Mutating an antibody Fv against an archaeal winged helix-turn-helix protein

The target was a winged helix-turn-helix domain-containing protein from Archaea, possibly just one domain of it: MAFNPTEKKLLNNLYAVRGWVSTRQIADRARLSWETADKYLKGLSEDDFVLQQSEGKKSLWKFNFDKWSELRKKSKKI

The starting design was this antibody Fv: VH: EVQLQQSGAELVRPGASVKLSCTASGFTFTFGPMHWVKQRPEQGLEWIGRIAPSSGRTRYAPKFQDKATITADTSSNTAYLQLSSLTSEDTAVYYCTRNMYYPDGRVTYWGQGTTLTVSS VL: DIQMTQTTSSLSASLGDRVTISCRASQDVYGLLNWYQQKPDGTVKLLIYYTSRLASGVPSRFSGSGSGTDYSLTISNLEQEDIATYFCQQTYSHPFTFGGGTKVEIK

Backbone model:
């Protein structure tokens, strides 16, 4: 499963923050425009790589640790 | 309260098309994908595809690529499944589903199902 | 496509029994394996997601395990309300395929 550089940047930053964050917060952290972050976050949520929730009118985003934990548990390479 | 309310049973002739609906309430419709699943007694459950309501982007199982069209209307919080060129193989119950992730675990909500009967 | 096989299509068990239902994938699904319960009236709910994680509101008598291609669902103490058909589903790769189902009846 391959992600482009922008998707990887968003995933890495969401992994690092651990919690729910707004589009603005994660865009700033990833050094992306709000529009670019919004576009790619919506794409990543299409198959649950990231989760989306509301806080009023804003979207909140979170790394889907459960999905990624299962994918990474087979880290036999060490 | 989260609800997925599906449209009523359909009886249609072979060769026709039908459009089934799934109206969501109790959550933000555009914040995750909506899925469609087909159930026949002998074939079990089959994943048809899903739509991201915010972008309209879809993904289909190859078996359904030329049979199904999934759309969404964000103004009415409704996902649709259109089935074309109906045959007896399309006689089934069709479900819409939605995953929601809560602090104490995940839930997958299922609509009540829509029975489609294709009869000559 | 990844094929999901539930070899046992139906089983009968007594109240209080420990019941185990198996599911095999045609290739590794990396633990992205869910279990659903469908009651006789047609209602469906998620029991277990990602191999062993209990869905919200599901009784702890349900548990899941497995890895690679081999997965199982266990009901530790069968109750009357557990009369249902149980389906596995992989969500590793599109299309998200289901097993054929295992119907559980009380003897």
């Amino acid at each position: 499963m391959a992600f482009n550089p922008t998707e990887k940047k968003l995933l890495n930053n969401l992994y690092a923050v651990r919690g729910w964050v707004s589009t603005r917060q994660i865009a700033d952290r990833a050094r992306l425009s709000w529009e670019t972050a919004d576009k790619y976050l919506k794409g990543l949520s299409e198959d649950d790589f990231v989760l989306q929730q509301s806080e009023g009118k804003k979207s909140l985003w979170k790394f889907n640790f459960d999905k990624w934990s299962e994918l990474r548990k087979k880290s036999k390479k060490i | 309260e989260v609800q997925l309310q599906q449209s009523g049973a359909e009886l249609v002739r072979p060769g026709a098309s039908v459009k089934l609906s799934c109206t969501a309430s109790g959550f933000t419709f555009t914040f995750g994908p909506m899925h469609w699943v087909k159930q026949r007694p002998e074939q079990g459950l089959e994943w048809i595809g899903r739509i991201a309501p915010s972008s309209g982007r879809t993904r289909y199982a190859p078996k359904f690529q030329d049979k199904a069209t999934i759309t969404a209307d964000t103004s009415s919080n409704t996902a649709y499944l259109q089935l074309s060129s109906l045959t007896s193989e399309d006689t089934a119950v069709y479900y819409c589903t939605r995953n929601m992730y809560y602090p104490d675990g995940r839930v997958t909500y299922w609509g009540q199902g829509t029975t489609l009967t294709v009869s000559s | 496509d990844i094929q999901m096989t539930q070899t046992t299509s139906s089983l009968s068990a007594s109240l209080g029994d420990r019941v185990t239902i198996s599911c095999r994938a045609s290739q590794d699904v990396y633990g992205l394996l869910n279990w659903y319960q469908q009651k006789p009236d047609g209602t469906v709910k998620l029991l277990i997601y990602y191999t062993s994680r209990l869905a919200s509101g599901v009784p702890s008598r349900f548990s899941g395990s497995g890895s690679g291609t081999d997965y199982s669902l266990t009901i530790s103490n069968l109750e009357q309300e557990d009369i249902a058909t149980y389906f596995c589903q992989q969500t590793y790769s599109h299309p998200f395929t289901f097993g054929g189902g295992t119907k559980v009846e009380i003897k």

The site on the target combined helical residues, including Glu46, Asp66, Lys67, Glu70 and Leu71, with a strand from Leu51 to Ser54. Loops supplied Met1, Asp47, Asp48, Asn64 and Lys74.

All structures and binding outcomes here were computed, and none was measured. Binder residues carry a VH or VL label, and numbering runs sequentially along each chain. Each mutant was compared with the parent sequence, meaning the best design up to that point.

VH Arg57Glu, in CDR-H2, decreased predicted affinity. It replaced a long, positive side chain with a shorter, negative one, which might be unwelcome near an acidic surface. Neither the starting design nor the mutant could be placed reliably on the target, however, so this was only a chemical inference.

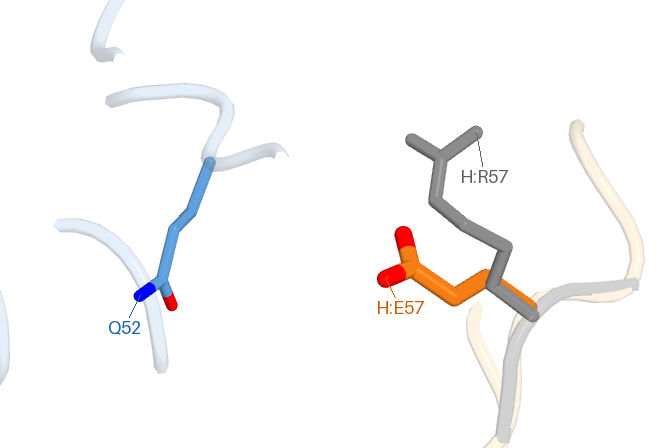
VH Arg57Glu near target Gln52, with the old binder laid onto the new pose, the old side chain gray, the new one orange and target residues blue. In every panel, a dashed line is a polar contact in that particular model; the discussion ignores those that don't recur across predictions.

VH Arg57Gln/VL Arg53Lys was a poorer predicted binder. The first mutation removed a charge in CDR-H2, while the second kept one in CDR-L2 but exchanged the broad guanidinium group for a compact amine. The pose was uncertain, and the two effects could not be separated.

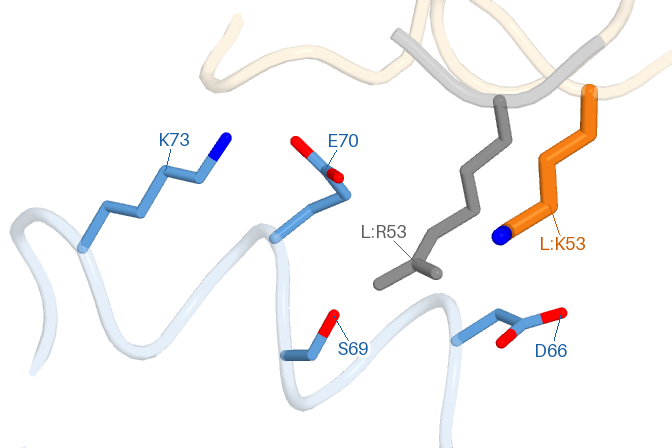
VL Arg53Lys with target Asp66, Ser69, Glu70 and Lys73.

VL Leu32Met, in CDR-L1, was computed to be unfavorable. Methionine kept the hydrophobic character but traded a branched shape for a flexible chain. No dependable contacts were available to explain the loss.

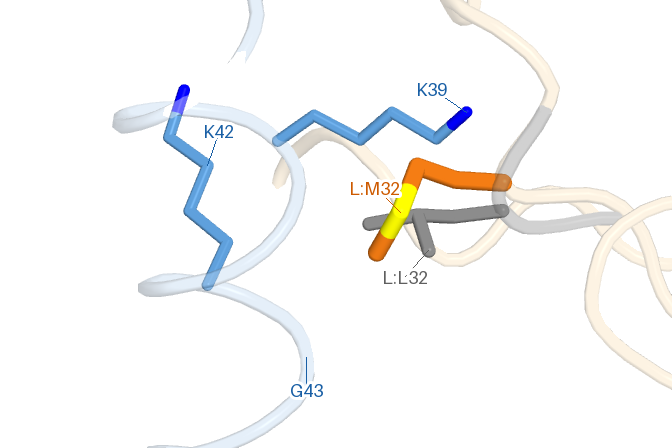
VL Leu32Met with target Lys39, Lys42 and Gly43, the old binder overlaid on the new pose.

VL Leu32Phe was inferior by the score. This put a flat, rigid ring at the same position, and the binding geometry remained unresolved.

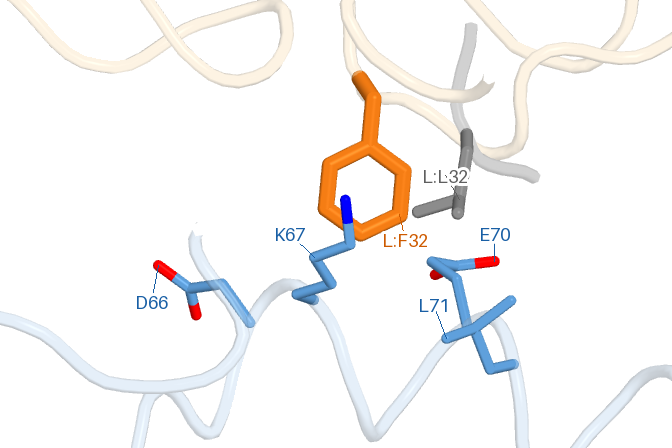
VL Leu32Phe with target Asp66, Lys67, Glu70 and Leu71.

With VL Leu32Trp, predicted affinity decreased as well, again without a trustworthy pose. Since three different hydrophobic replacements had all lost to leucine, its size and shape probably mattered more than hydrophobicity alone.

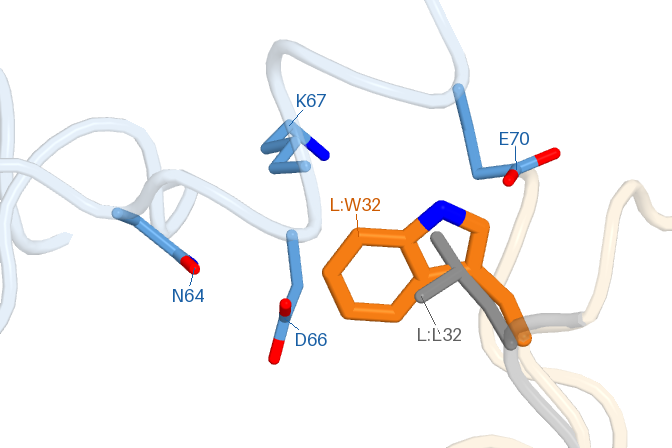
VL Leu32Trp with target Asn64, Asp66, Lys67 and Glu70, the old binder overlaid on the new pose.

VH Tyr101Phe/VL Leu32Tyr was predicted to be damaging. It removed a hydroxyl from CDR-H3 and put another aromatic ring into CDR-L1. The result fitted the earlier preference for VL Leu32, but the complex was poorly defined and either mutation could have been responsible.

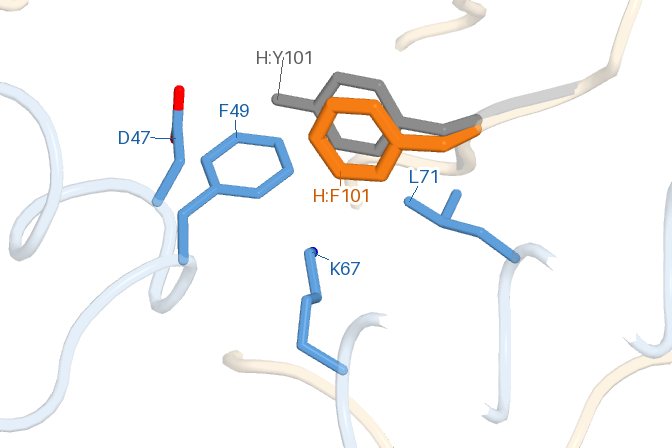
VH Tyr101Phe with target Asp47, Phe49, Lys67 and Leu71, the old binder overlaid on the new pose.

VH Phe31Asn, in CDR-H1, gave a poorer predicted binder. A large hydrophobic ring became a small, neutral amide, and the modelled placement was too doubtful to show why that hurt.

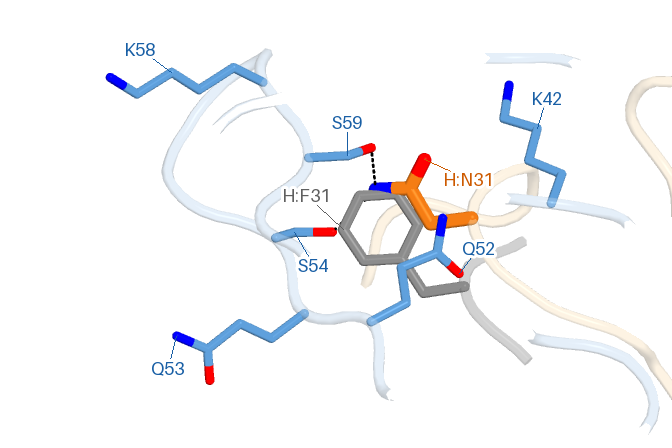
VH Phe31Asn with target residues including Gln52, Gln53 and Ser54.

VL Tyr49Phe, in the framework beside CDR-L2, was computed to be unfavorable. Only the hydroxyl was removed, which suggested a useful polar interaction, although no partner could be identified from these uncertain structures. The starting design was still the parent sequence.

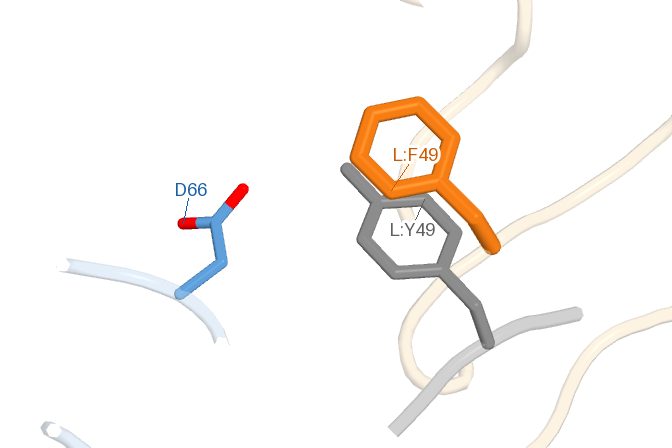
VL Tyr49Phe with target Asp66.

VL Phe96Tyr, in CDR-L3, increased predicted affinity. Where the phenylalanine design had lacked a reliable pose, this mutant had one, and its new hydroxyl formed a hydrogen bond to target Asp47. Tyrosine retains the ring while adding a donor suited to a carboxylate, so it plausibly helped anchor the Fv on this acidic loop. The mutant became the parent sequence.

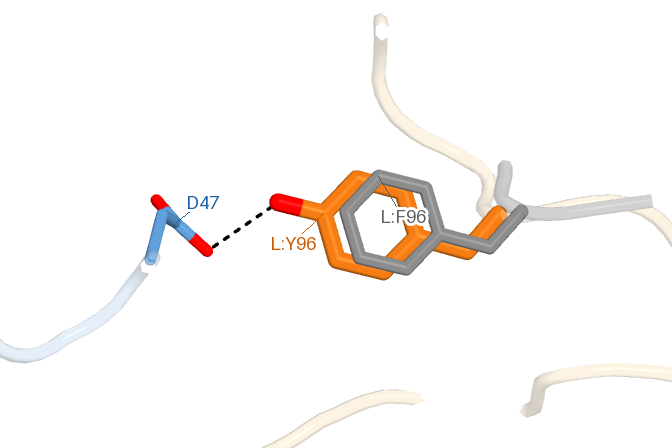
VL Phe96Tyr with target Asp47.

VH Phe31His/VL Tyr92Phe was a far poorer predicted binder. In the parent sequence, VH Phe31 lay against the target strand at Gln52, Gln53 and Ser54, while VL Tyr92, in CDR-L3, rested on target Met1 and Leu71. The mutations made the first ring smaller and more polar and stripped the hydroxyl from the second. Confidence in the pose was lost, and disturbed packing at either place could have contributed.

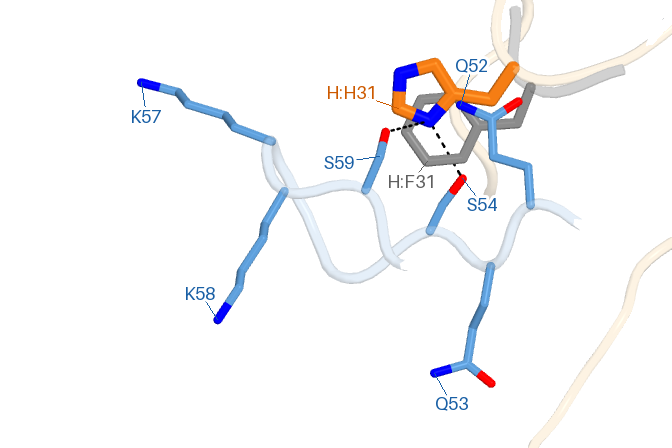
VH Phe31His with target Gln52 to Ser54 and Lys57 to Ser59.

VH Pro33His, in CDR-H1, was inferior by the score. The proline had packed against target Glu46, whereas the mutant had no well-defined placement. Histidine is bulkier and leaves the backbone freer, so it may have crowded the target helix or altered the binder's loop.

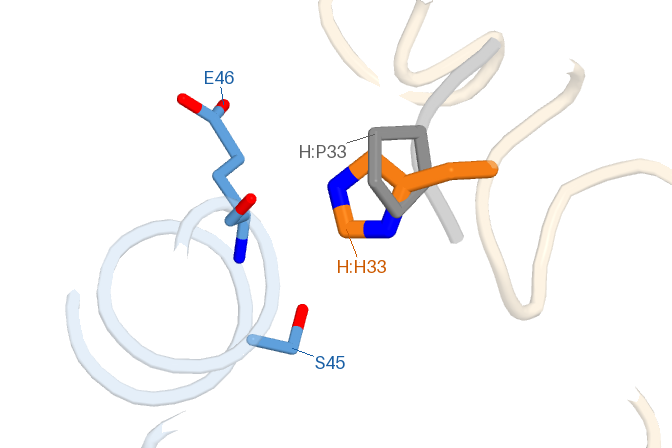
VH Pro33His with target Ser45 and Glu46.

VH Phe31Asp/VH Tyr101Trp produced a large increase in predicted affinity. VH Asp31 preserved the packing against target Gln52, Gln53 and Ser54 and added hydrogen bonds to both the backbone and the side chain of Ser54. A carboxylate can accept such bonds, which a phenyl ring cannot. VH Tyr101 had hydrogen-bonded to target Asp48 and packed against Asp48 and Leu51. Tryptophan gave up that bond but kept the packing, and its larger ring extended to target Asn64.

Elsewhere, VL Arg53 gained packing against target Glu70, while VH Pro33 eased away from target Glu46. Neither mutation was tested alone, so the gain belonged to the pair. Both joined VL Tyr96 in the parent sequence.

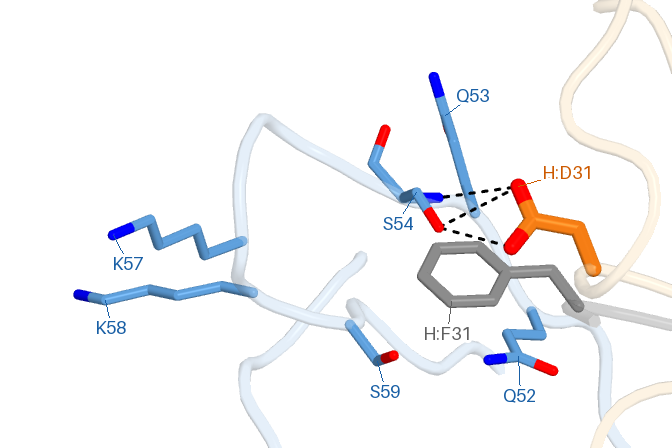
VH Phe31Asp with target Gln52 to Ser54 and Lys57 to Ser59.

VH Pro33Phe was predicted to be severely damaging. By now the proline only grazed target Ser45, Glu46 and Asp48, yet replacing it left no credible pose. Together with the histidine result, this suggested that the position had little room for an aromatic ring, or that the loop depended on proline's rigidity. A light contact did not necessarily mean space waiting to be filled.

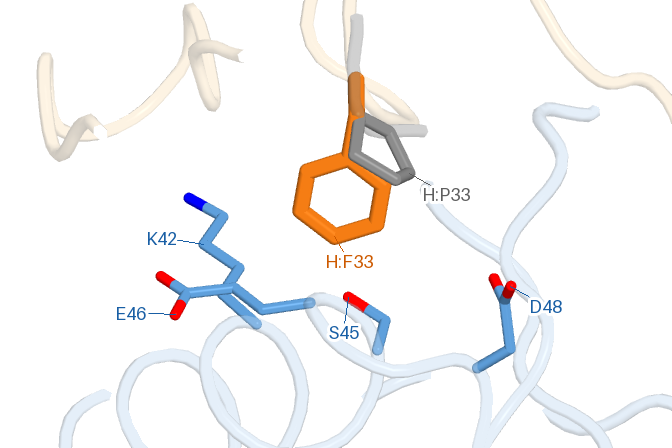
VH Pro33Phe with target Lys42, Ser45, Glu46 and Asp48.

With VL Tyr30Val/VL Tyr96His, predicted affinity decreased sharply. VL Tyr30, in CDR-L1, had made only glancing contact with target Glu70 and Leu71, and VL Tyr96 had supplied the hydrogen bond to target Asp47. The mutant could not be positioned with confidence. Histidine may have been too short to keep that bond, though losing the CDR-L1 ring could also have mattered.

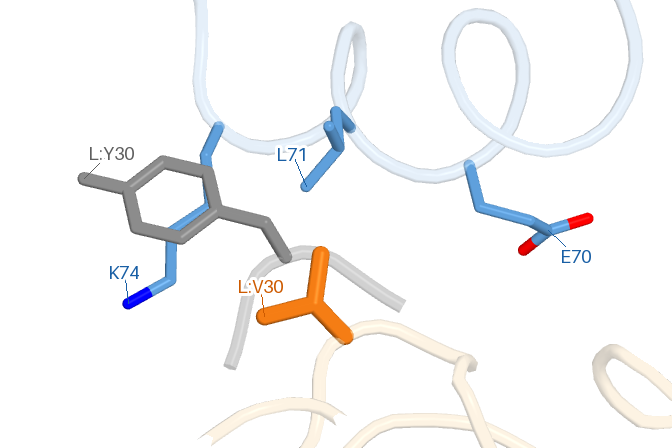
VL Tyr30Val with target Glu70, Leu71 and Lys74.

VL Thr51Leu, in CDR-L2, was a better predicted binder. Threonine had scarcely reached target Glu70, whereas the longer leucine packed against it. Glutamate has a hydrocarbon stem beneath its charge, which probably gave leucine a suitable surface. A salt bridge also appeared between VL Asp28 and target Lys74, so some of the benefit may have been indirect. This mutation was carried into the parent sequence.

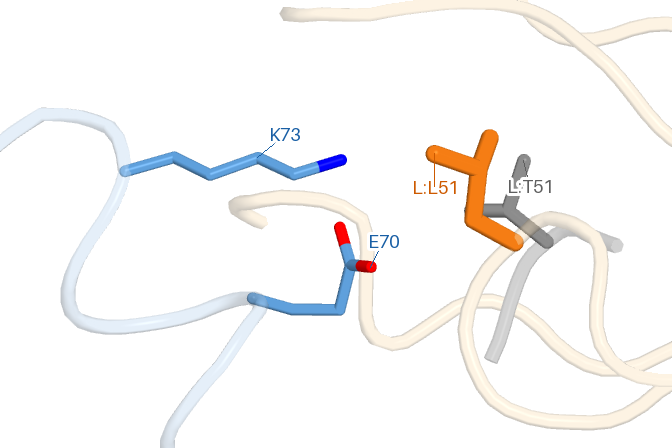
VL Thr51Leu with target Glu70 and Lys73.

VL Gly31Gln, in CDR-L1, was computed to be strongly unfavorable. The glycine had just brushed target Glu70, and with glutamine the pose became unreliable. A long side chain may have collided with the target helix, or the loop may have needed a backbone conformation that glycine adopts most easily.

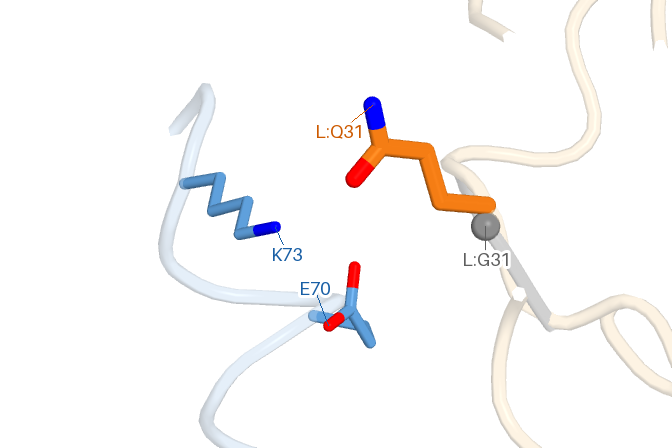
VL Gly31Gln with target Glu70 and Lys73, the mutant overlaid on the earlier design's pose.

The best design overall combined VH Phe31Asp/VH Tyr101Trp/VL Thr51Leu/VL Phe96Tyr. It was a far better predicted binder than the starting design and had a confidently modelled interface.

Its sequence was: VH: EVQLQQSGAELVRPGASVKLSCTASGFTFTDGPMHWVKQRPEQGLEWIGRIAPSSGRTRYAPKFQDKATITADTSSNTAYLQLSSLTSEDTAVYYCTRNMWYPDGRVTYWGQGTTLTVSS VL: DIQMTQTTSSLSASLGDRVTISCRASQDVYGLLNWYQQKPDGTVKLLIYYLSRLASGVPSRFSGSGSGTDYSLTISNLEQEDIATYFCQQTYSHPYTFGGGTKVEIK

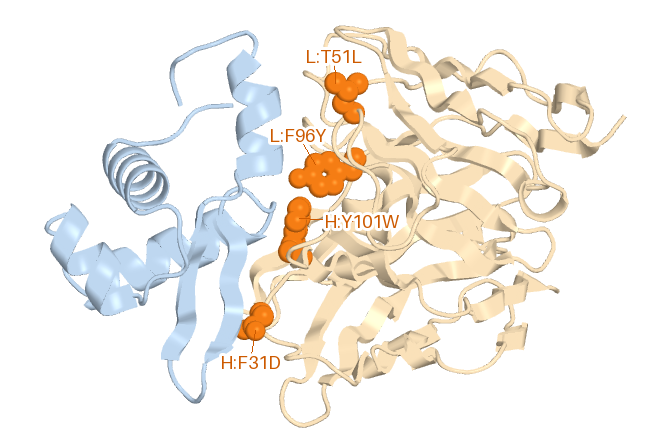
The whole final complex, with the target pale blue, the binder pale orange and side chains that differ from the start as orange spheres.

Taken together, the predictions favored a binder that met the target's acidic patches with positive charges and hydrogen-bond donors. At the first patch, VH Arg50 formed salt bridges with target Glu46 and Asp47, and VH Arg57 with Glu46. VL His94 and VL Tyr96 hydrogen-bonded to target Asp47, and VH Asn99 to target Asp48. At the second, VL Arg53 paired with target Asp66 and Glu70, and VL Tyr49 hydrogen-bonded to Asp66. The binder's own acids found different partners, with VH Asp31 at target Ser54 and VL Asp28 at target Lys74.

For packing, the predictions favored leucines against the target helix, with VL Leu32 on Lys67, Glu70 and Leu71, and VL Leu51 on Glu70. Aromatic rings served elsewhere: VL Tyr50 lay on target Asp66 and Lys67, VL Tyr92 on target Met1 and Leu71, and VH Trp101, favored together with VH Asp31, on target Asp48, Leu51 and Asn64. The changes to avoid, by these predictions, were reversing the charge of VH Arg57, removing the hydroxyl of VL Tyr49 or VL Tyr96, replacing VL Leu32 with methionine or an aromatic residue, and adding bulk at VH Pro33 or VL Gly31.